User: How does a binder grip a site that mixes greasy side chains with exposed backbone and scattered charges? The target is a xylose isomerase domain TIM barrel protein from Pseudomonadota.

Target sequence: MDFFQPVPLALAHLTALDLPPPELVTAAAAAGYAAVGLRLYPAFAGSRFYSLPAGSAAIAEVRHRLDATGLTVNDIEFIGIGADFDAAALDPLLETAAELGARCLSVCGDDPERARLSANFARLCERAAPFGLRVELEFMAWRAVARFGDAAEVVTAARQPNGGMLIDALHVWRTGGSERDLGSVPAAMIRTAQLCDAPAAPPPTSEALLEEARAGRLAPGRGGLPVAALLAALPDDTALSLEVPGGGQVPLERHVREVFEATRNLIASLATVRS

Starting minibinder: SLKFKILKLIIQFKLLRDGNPGDPENKKERKKLKKKVLKALIKADKDTDKEVYDVSKKYEKLVDDDDDDDDDSDKVDELFDDFLERVYEIQRKK

Predicted starting complex, target first:
């Protein structure tokens, strides 16, 4: 009955990508997460992802574990919308997402032509809407949609009620922005934030920046990013997901638990008025 | 969620207090944030936690009664800290 705790936390699959979906659900439940993200689409050519076709034994096992643990699915990771994007080709993934009860799809913008990108984002939103799915656009330095403002323009131009932005803490500051950017869009546009931490100074090269994002993140409270300021700036209805790829020094189940504990400790310290 | 909204308001209050707490606009905003926390707690607990509701109503009156005394703003912040600790203790015991 602690009014200020617990704030629900989701586990992003990238935090422990080598755990298959059933094992991810079990590890997240054991650590105290309320939800998981599932990487069911490749983030780039050759990247790891898992297949859970609708109606298959594989998806049934995942659903069984979700039911047994009470966990939900926060998002489906991770779709790049490039120049040749075909939203209809994603219909099987949308059926999977619906069978899992996922809240949203996490996407990025790989198409340098802004108008075509917005049109394809809108087409995906239209196909996702009957399944009750949101589509949430993440910006990051090495993609065509690199900055907060770029993502905001794409989502606004698409004019879809289920379209929004995914706010990843690392990308807010690594693309030259700040938490103050969040006030420049309607609150309803932001429904998910991905939390992590990192050293305050950015890595010196584009290659190191990509390595940090994919494998070198710190748990919230373990670095120098202004995570408290970001939390204060997020809309009231924002879901919090922990995306902390890293921790190759420990087994993945332990890493998942340690990320949860660090975040709980940070939130507890922020919720009290005396340190 | 309501839990997250209250957390955000408390974080915003702490950021202002740790920043430039003597600034008149900062004092005004901290008072506004205290009122928002109280309103949210009063709404959430009116029918579900009478003890939290009663403590919140009592503190709300104290904040309203101190509006004209700028010399006491640090004391009101300390009373708000005490109030939040009281709310934590009530909730922990349940």
């Amino acid at each position: 009955m602690d009014f200020f705790q617990p704030v629900p936390l989701a586990l992003a699959h990238l935090t422990a990508l080598d755990l298959p979906p059933p094992e991810l659900v079990t590890a997240a439940a054991a650590a105290g997460y309320a939800a998981v993200g599932l990487r069911l689409y490749p983030a780039f050519a050759g990247s790891r992802f898992y297949s859970l076709p609708a109606g298959s034994a594989a998806i049934a096992e995942v659903r069984h574990r979700l039911d047994a643990t009470g966990l939900t699915v926060n998002d489906i990771e991770f779709i790049g919308i490039g120049a040749d994007f075909d939203a209809a080709a994603l219909d099987p993934l949308l059926e999977t997402a619906a069978e899992l009860g996922a809240r949203c799809l996490s996407v990025c913008g790989d198409d340098p032509e802004r108008a075509r990108l917005s049109a394809n984002f809108a087409r995906l939103c239209e196909r996702a809407a009957p399944f009750g799915l949101r589509v949430e656009l993440e910006f990051m330095a090495w993609r065509a949609v690199a900055r907060f403002g770029d993502a905001a323009e794409v989502v606004t131009a698409a004019r879809q009620p289920n379209g929004g932005m995914l706010i990843d803490a690392l990308h807010v500051w690594r693309t030259g922005g700040s938490e103050r950017d969040l006030g420049s869009v309607p609150a309803a546009m932001i429904r998910t934030a991905q939390l992590c931490d990192a050293p305050a100074a950015p890595p010196p090269t584009s290659e190191a920046l990509l390595e940090e994002a994919r494998a070198g993140r710190l748990a919230p409270g373990r670095g120098g990013l202004p995570v408290a300021a970001l939390l204060a700036a997020l809309p009231d209805d924002t879901a919090l997901s922990l995306e902390v790829p890293g921790g190759g020094q420990v087994p993945l189940e332990r890493h998942v638990r340690e990320v949860f504990e660090a975040t709980r400790n940070l939130i507890a310290s922020l919720a009290t008025v005396r340190s | 969620s309501l839990k997250f909204k209250i957390l955000k308001l408390i974080i915003q209050f702490k950021l202002l207090r740790d920043g430039n707490p003597g600034d008149p606009e900062n004092k005004k905003e901290r008072k506004k944030l205290k009122k928002k926390v109280l309103k949210a707690l009063i709404k959430a607990d009116k029918d579900t936690d009478k003890e939290v509701y009663d403590v919140s109503k009592k503190y709300e009156k104290l904040v309203d009664d101190d509006d004209d005394d700028d010399d006491d703003s640090d004391k009101v912040d300390e009373l708000f800290d005490d109030f939040l600790e009281r709310v934590y203790e009530i909730q922990r015991k349940k």

Model: It has to cover the nonpolar surface while giving polar groups partners. Here binder helix 1 lies against the target helices around L231 and L270, and helix 4 reaches the target's terminal loops at F3 and R274. All structures and binding effects described here are predicted, not measured.

User: What does the replacement D81R do in helix 4?

Model: It ranks about the same, so the start remains the incumbent. Arginine rests on target V273 as aspartate does, though binder D82 loses its salt bridge to target R274.

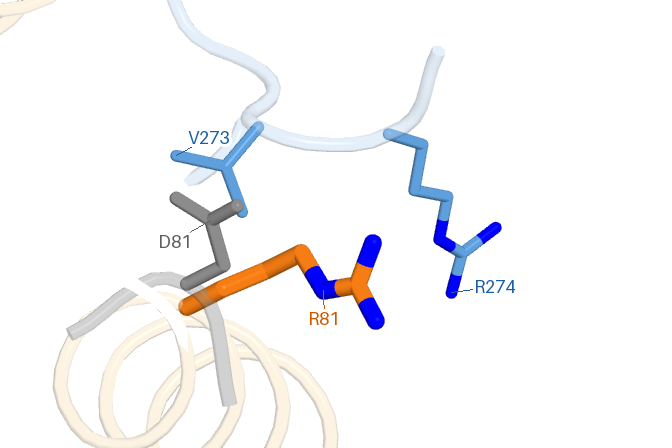
D81R beside target V273 and R274, with the old side chain gray, the new one orange and target residues blue. Throughout, dashed lines are the polar contacts of just the one model drawn; a bond that most other predictions lack is treated as absent in the text.

User: And I6F with I11W in helix 1?

Model: This step ranks far worse and is dropped. In the incumbent, I6 touches target F3 and F4, while I11 nestles among target A228, L231, A232 and L270. The variant cannot be placed reliably, so crowding by the larger rings is only an inference.

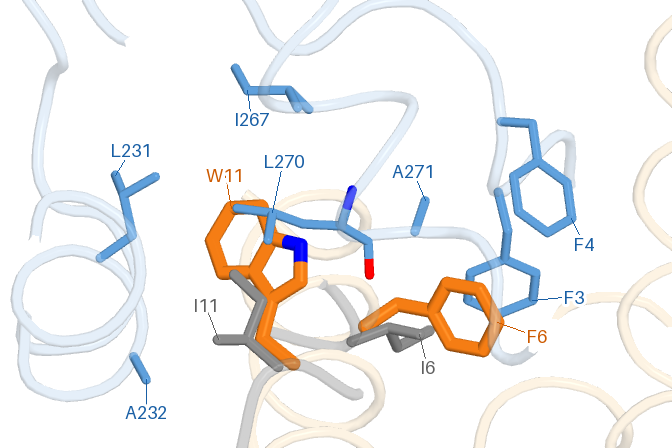
I6F and I11W with target F3, F4, L231, A232 and L270.

User: What about E85D and Y88K in helix 4?

Model: The pair is computed to be neutral and is not kept. The shorter acid still pairs with target R274, and lysine meets target F3 where tyrosine meets target F4.

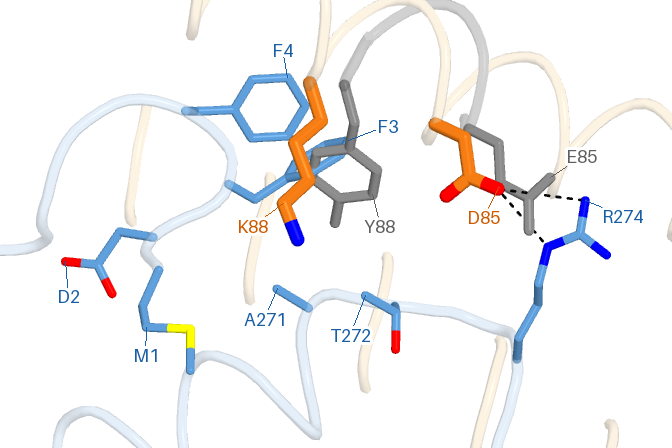
E85D and Y88K near target F3, F4 and R274.

User: How do K3A and F13Y fare in helix 1?

Model: They are predicted to boost binding, and both enter the incumbent. Lysine only grazes target D2, F3 and P6, whereas alanine settles against target V7. Neither ring at binder position 13 holds a steady contact at this step. Binder L7 also gains target L270, and binder I10 gains target A271. The helix may seat better, but neither replacement can be credited alone.

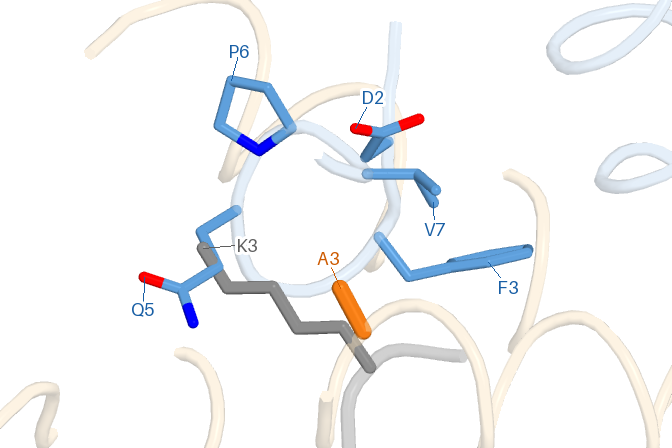
K3A near target D2, F3, P6 and V7.

User: What happens with L7Y and K8M in that helix?

Model: They are expected to hurt greatly, and the incumbent stays. Binder L7 fits against target I267, L270 and A271, while binder K8 forms a salt bridge with target D236 and a hydrogen bond to the target's L234 backbone. No trustworthy arrangement emerges for the variant. Tyrosine may be too bulky, and methionine cannot supply lysine's polar bonds.

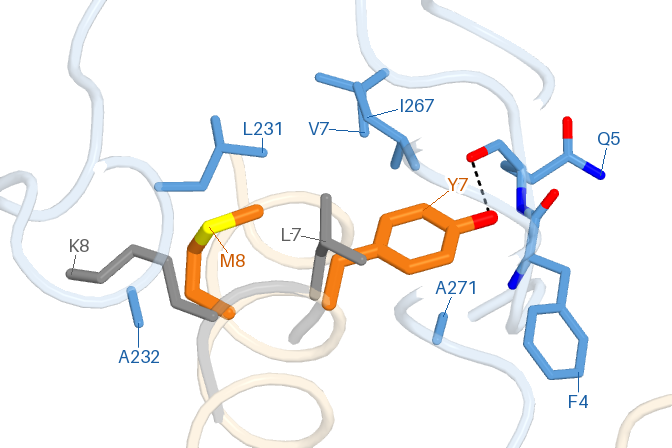
L7Y and K8M with target L231, A232, I267 and A271.

User: And L15F in helix 1 with D81V in helix 4?

Model: This step ranks better and becomes the incumbent. Leucine merely brushes target A232, but phenylalanine spreads over target A228, A229 and A232, whose small side chains plausibly leave room for a ring. Valine keeps target V273 and adds R274, and binder D82 regains its salt bridge to that arginine. Either replacement could be responsible.

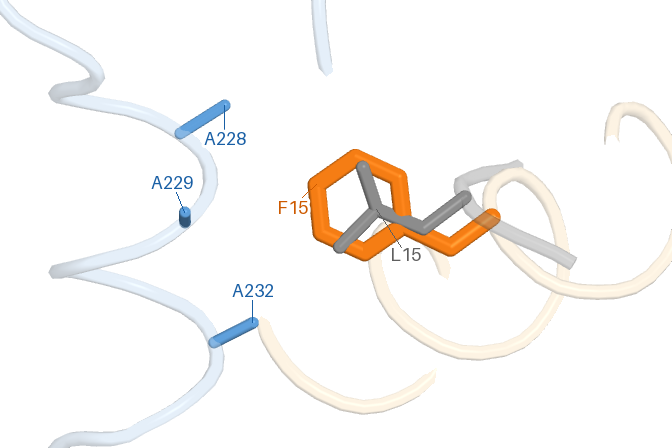
L15F beside target A228, A229 and A232.

User: What does D45S do in helix 2?

Model: It is computed to be favorable and is carried forward. Aspartate has no lasting contact, whereas serine lies against target F4. Binder A44 also reaches that ring, and binder L41 and V87 gain target F3. Removing a charge probably lets these greasy target residues nestle closer.

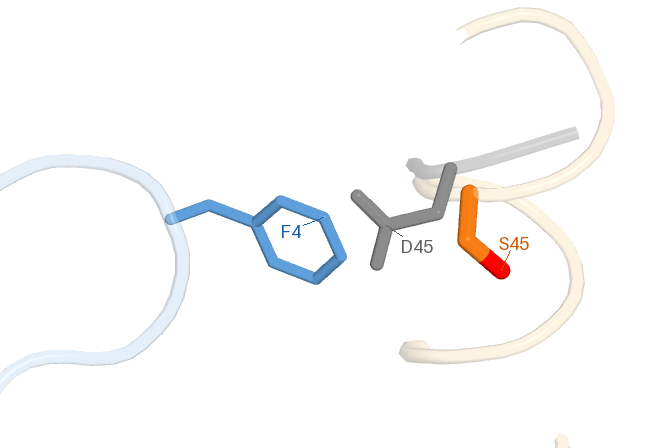
D45S beside target F4.

User: How about D66L, in a binder loop?

Model: It is predicted to diminish binding, so aspartate stays. Neither residue engages the target. Elsewhere, binder Q91 gains target F3 while binder I10 loses it, which does not clearly explain the result.

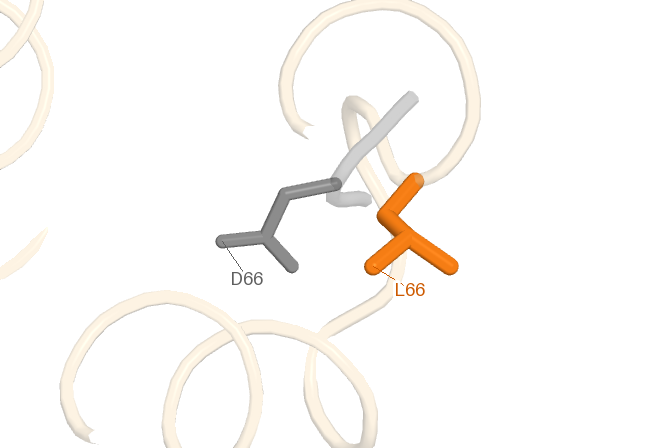
D66L, with no target residue close enough to draw.

User: And E25D in helix 2 with L62I in helix 3?

Model: The ranking is essentially unchanged, and so the incumbent stands. Both replacements are conservative, and neither position has a steady target contact before or after.

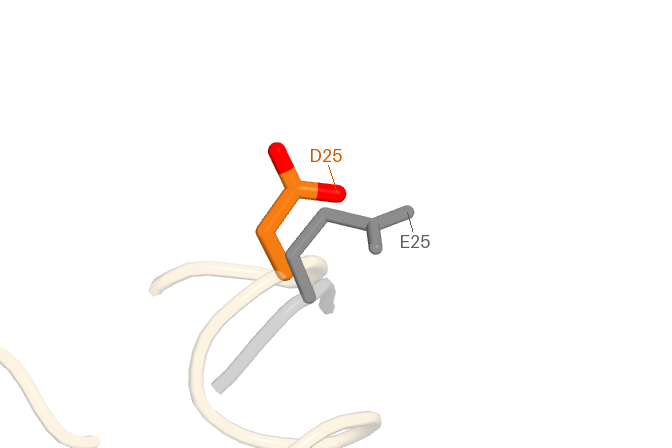
E25D, with no target residue near enough to show.

User: What comes of I10W and R17Y in helix 1?

Model: They are computed to be strongly unfavorable and are discarded. Isoleucine touches target F3 and A271. Tryptophan gives up the first, reaches target V273 and hydrogen-bonds to the target backbone at L270 and T272. However, tyrosine loses arginine's packing and backbone bond at target V273, and binder K14 loses its bond to target S269. Those losses may outweigh the gains.

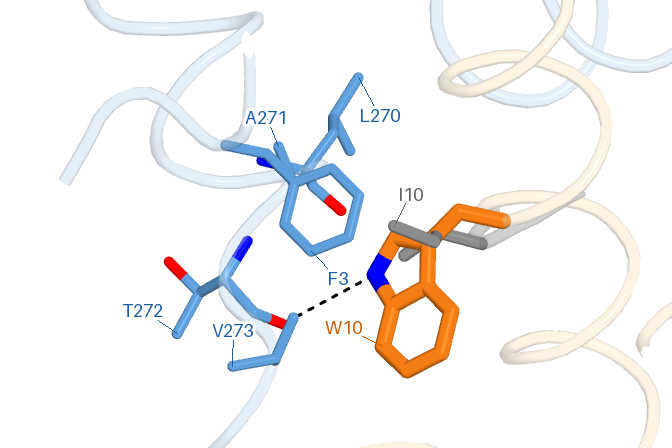
I10W with target F3, L270, A271, T272 and V273.

User: What about L2M in helix 1 and S45A in helix 2?

Model: They are expected to make little difference and are not adopted. Methionine loses leucine's contact with target F4, while alanine touches that ring as serine does. This suggests that the gain from D45S owes more to removing aspartate than to adding a hydroxyl.

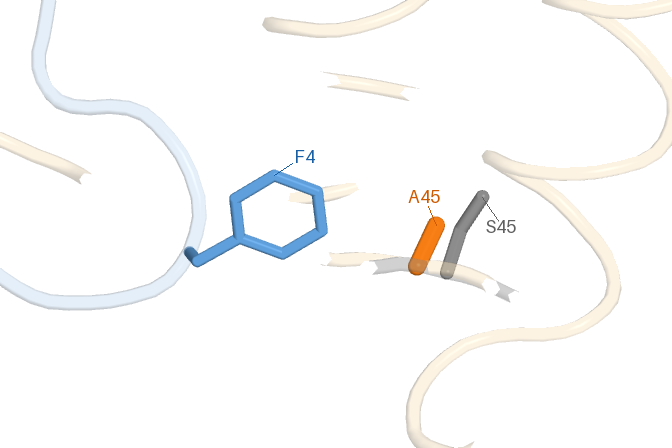
S45A beside target F4.

User: And D82Y with Y88W in helix 4?

Model: The pair ranks worse and is set aside. The salt bridge from binder D82 to target R274 disappears, as does the contact of binder Y88 with target M1. Neither new ring finds a steady partner, so the added bulk apparently offers nothing in return.

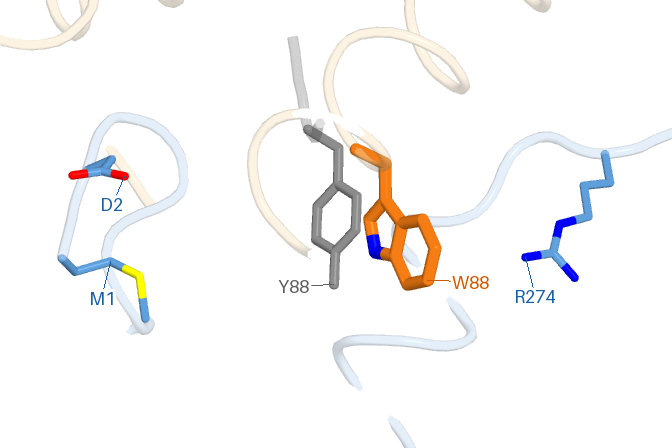
Y88W with target M1, D2 and R274.

User: What if E85D is paired with Y88I?

Model: Predicted binding stays about level, and the incumbent is retained. Aspartate preserves the salt bridge to target R274, and isoleucine touches target F4 instead of M1. As with Y88K, an aromatic ring seems unnecessary here.

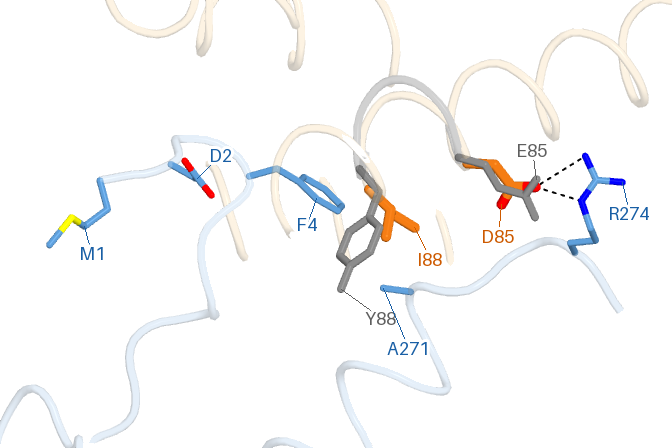
E85D and Y88I near target M1, F4 and R274.

User: How do K14E in helix 1 and L84E in helix 4 fare?

Model: They are predicted to diminish binding sharply, and neither is kept. Lysine donates hydrogen bonds to the target backbone at S269, L270 and T272. Glutamate cannot, and pairs with target R274 instead. Binder E84 keeps target V273 but loses leucine's contact with target F3, and binder R17 loses its backbone bond too. The new salt bridge appears to be poor compensation.

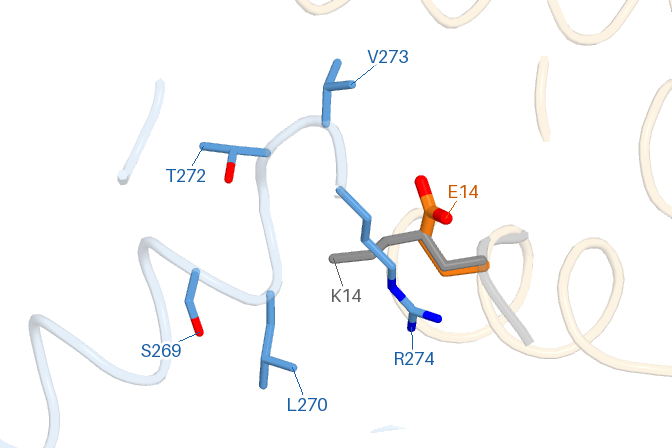
K14E with target S269, L270, T272, V273 and R274.

User: And K8R with Y13H in helix 1?

Model: This step ranks far worse, leaving the incumbent in place. Arginine retains lysine's links to target D236 and the L234 backbone, but histidine loses the contact that tyrosine by now makes with target V273. Binder K14 also loses its bonds to target S269 and L270, and binder R17 its bond to V273. Tyrosine may support that network, though arginine could equally be shifting the helix.

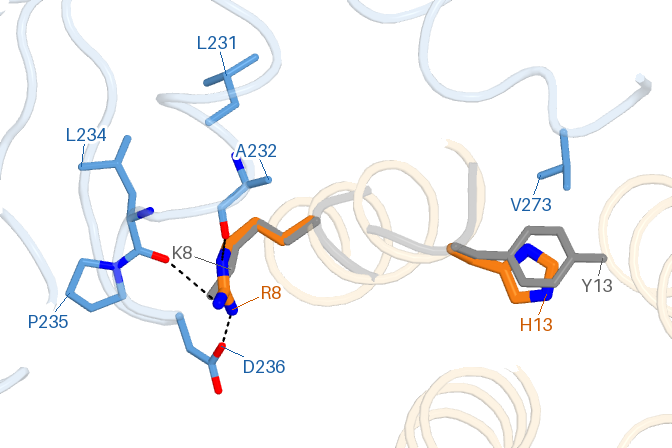
K8R and Y13H with target A232, L234, P235, D236 and V273.

User: Which design is best overall?

Model: The incumbent carrying K3A, F13Y, L15F, D45S and D81V. It ranks far better than the start, and its interface is predicted with confidence.

Final sequence: SLAFKILKLIIQYKFLRDGNPGDPENKKERKKLKKKVLKALIKASKDTDKEVYDVSKKYEKLVDDDDDDDDDSDKVDELFVDFLERVYEIQRKK

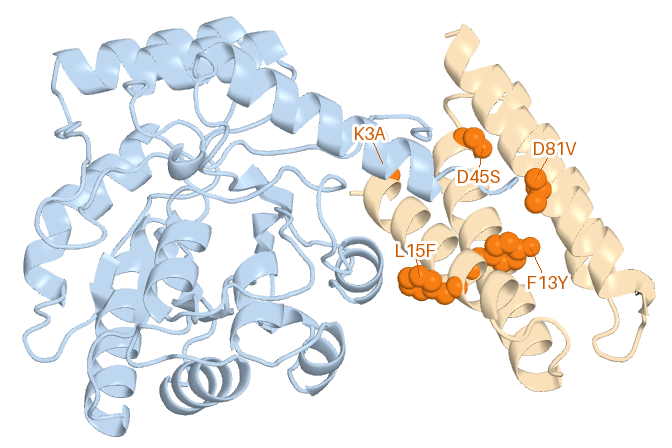
The whole final complex, with the target pale blue, the binder pale orange and side chains that differ from the start as orange spheres.

User: So what does this target want from a binder?

Model: The predictions favor a nonpolar face on helix 1. Binder F4, L7, I10 and I11 cover the target patch around L231, L270 and A271, flanked by a small residue at binder position 3 and a ring at 15. Polar anchors border that face: binder K8 pairs with target D236, and binder K14 and R17 donate hydrogen bonds to the target backbone between S269 and V273, with binder Y13 alongside.

At the target's termini, they favor a small, uncharged residue at binder position 45 against target F4, nonpolar side chains at 81 and 84 against target V273, and acids at 82 and 85 for target R274. Either acid appears to serve at 85.

They disfavor the combinations that put large rings at binder positions 6, 7, 10 and 11, or strip away the polar anchors, and even the mild-looking K8R with Y13H. Because those replacements come in pairs, the blame for each remains uncertain.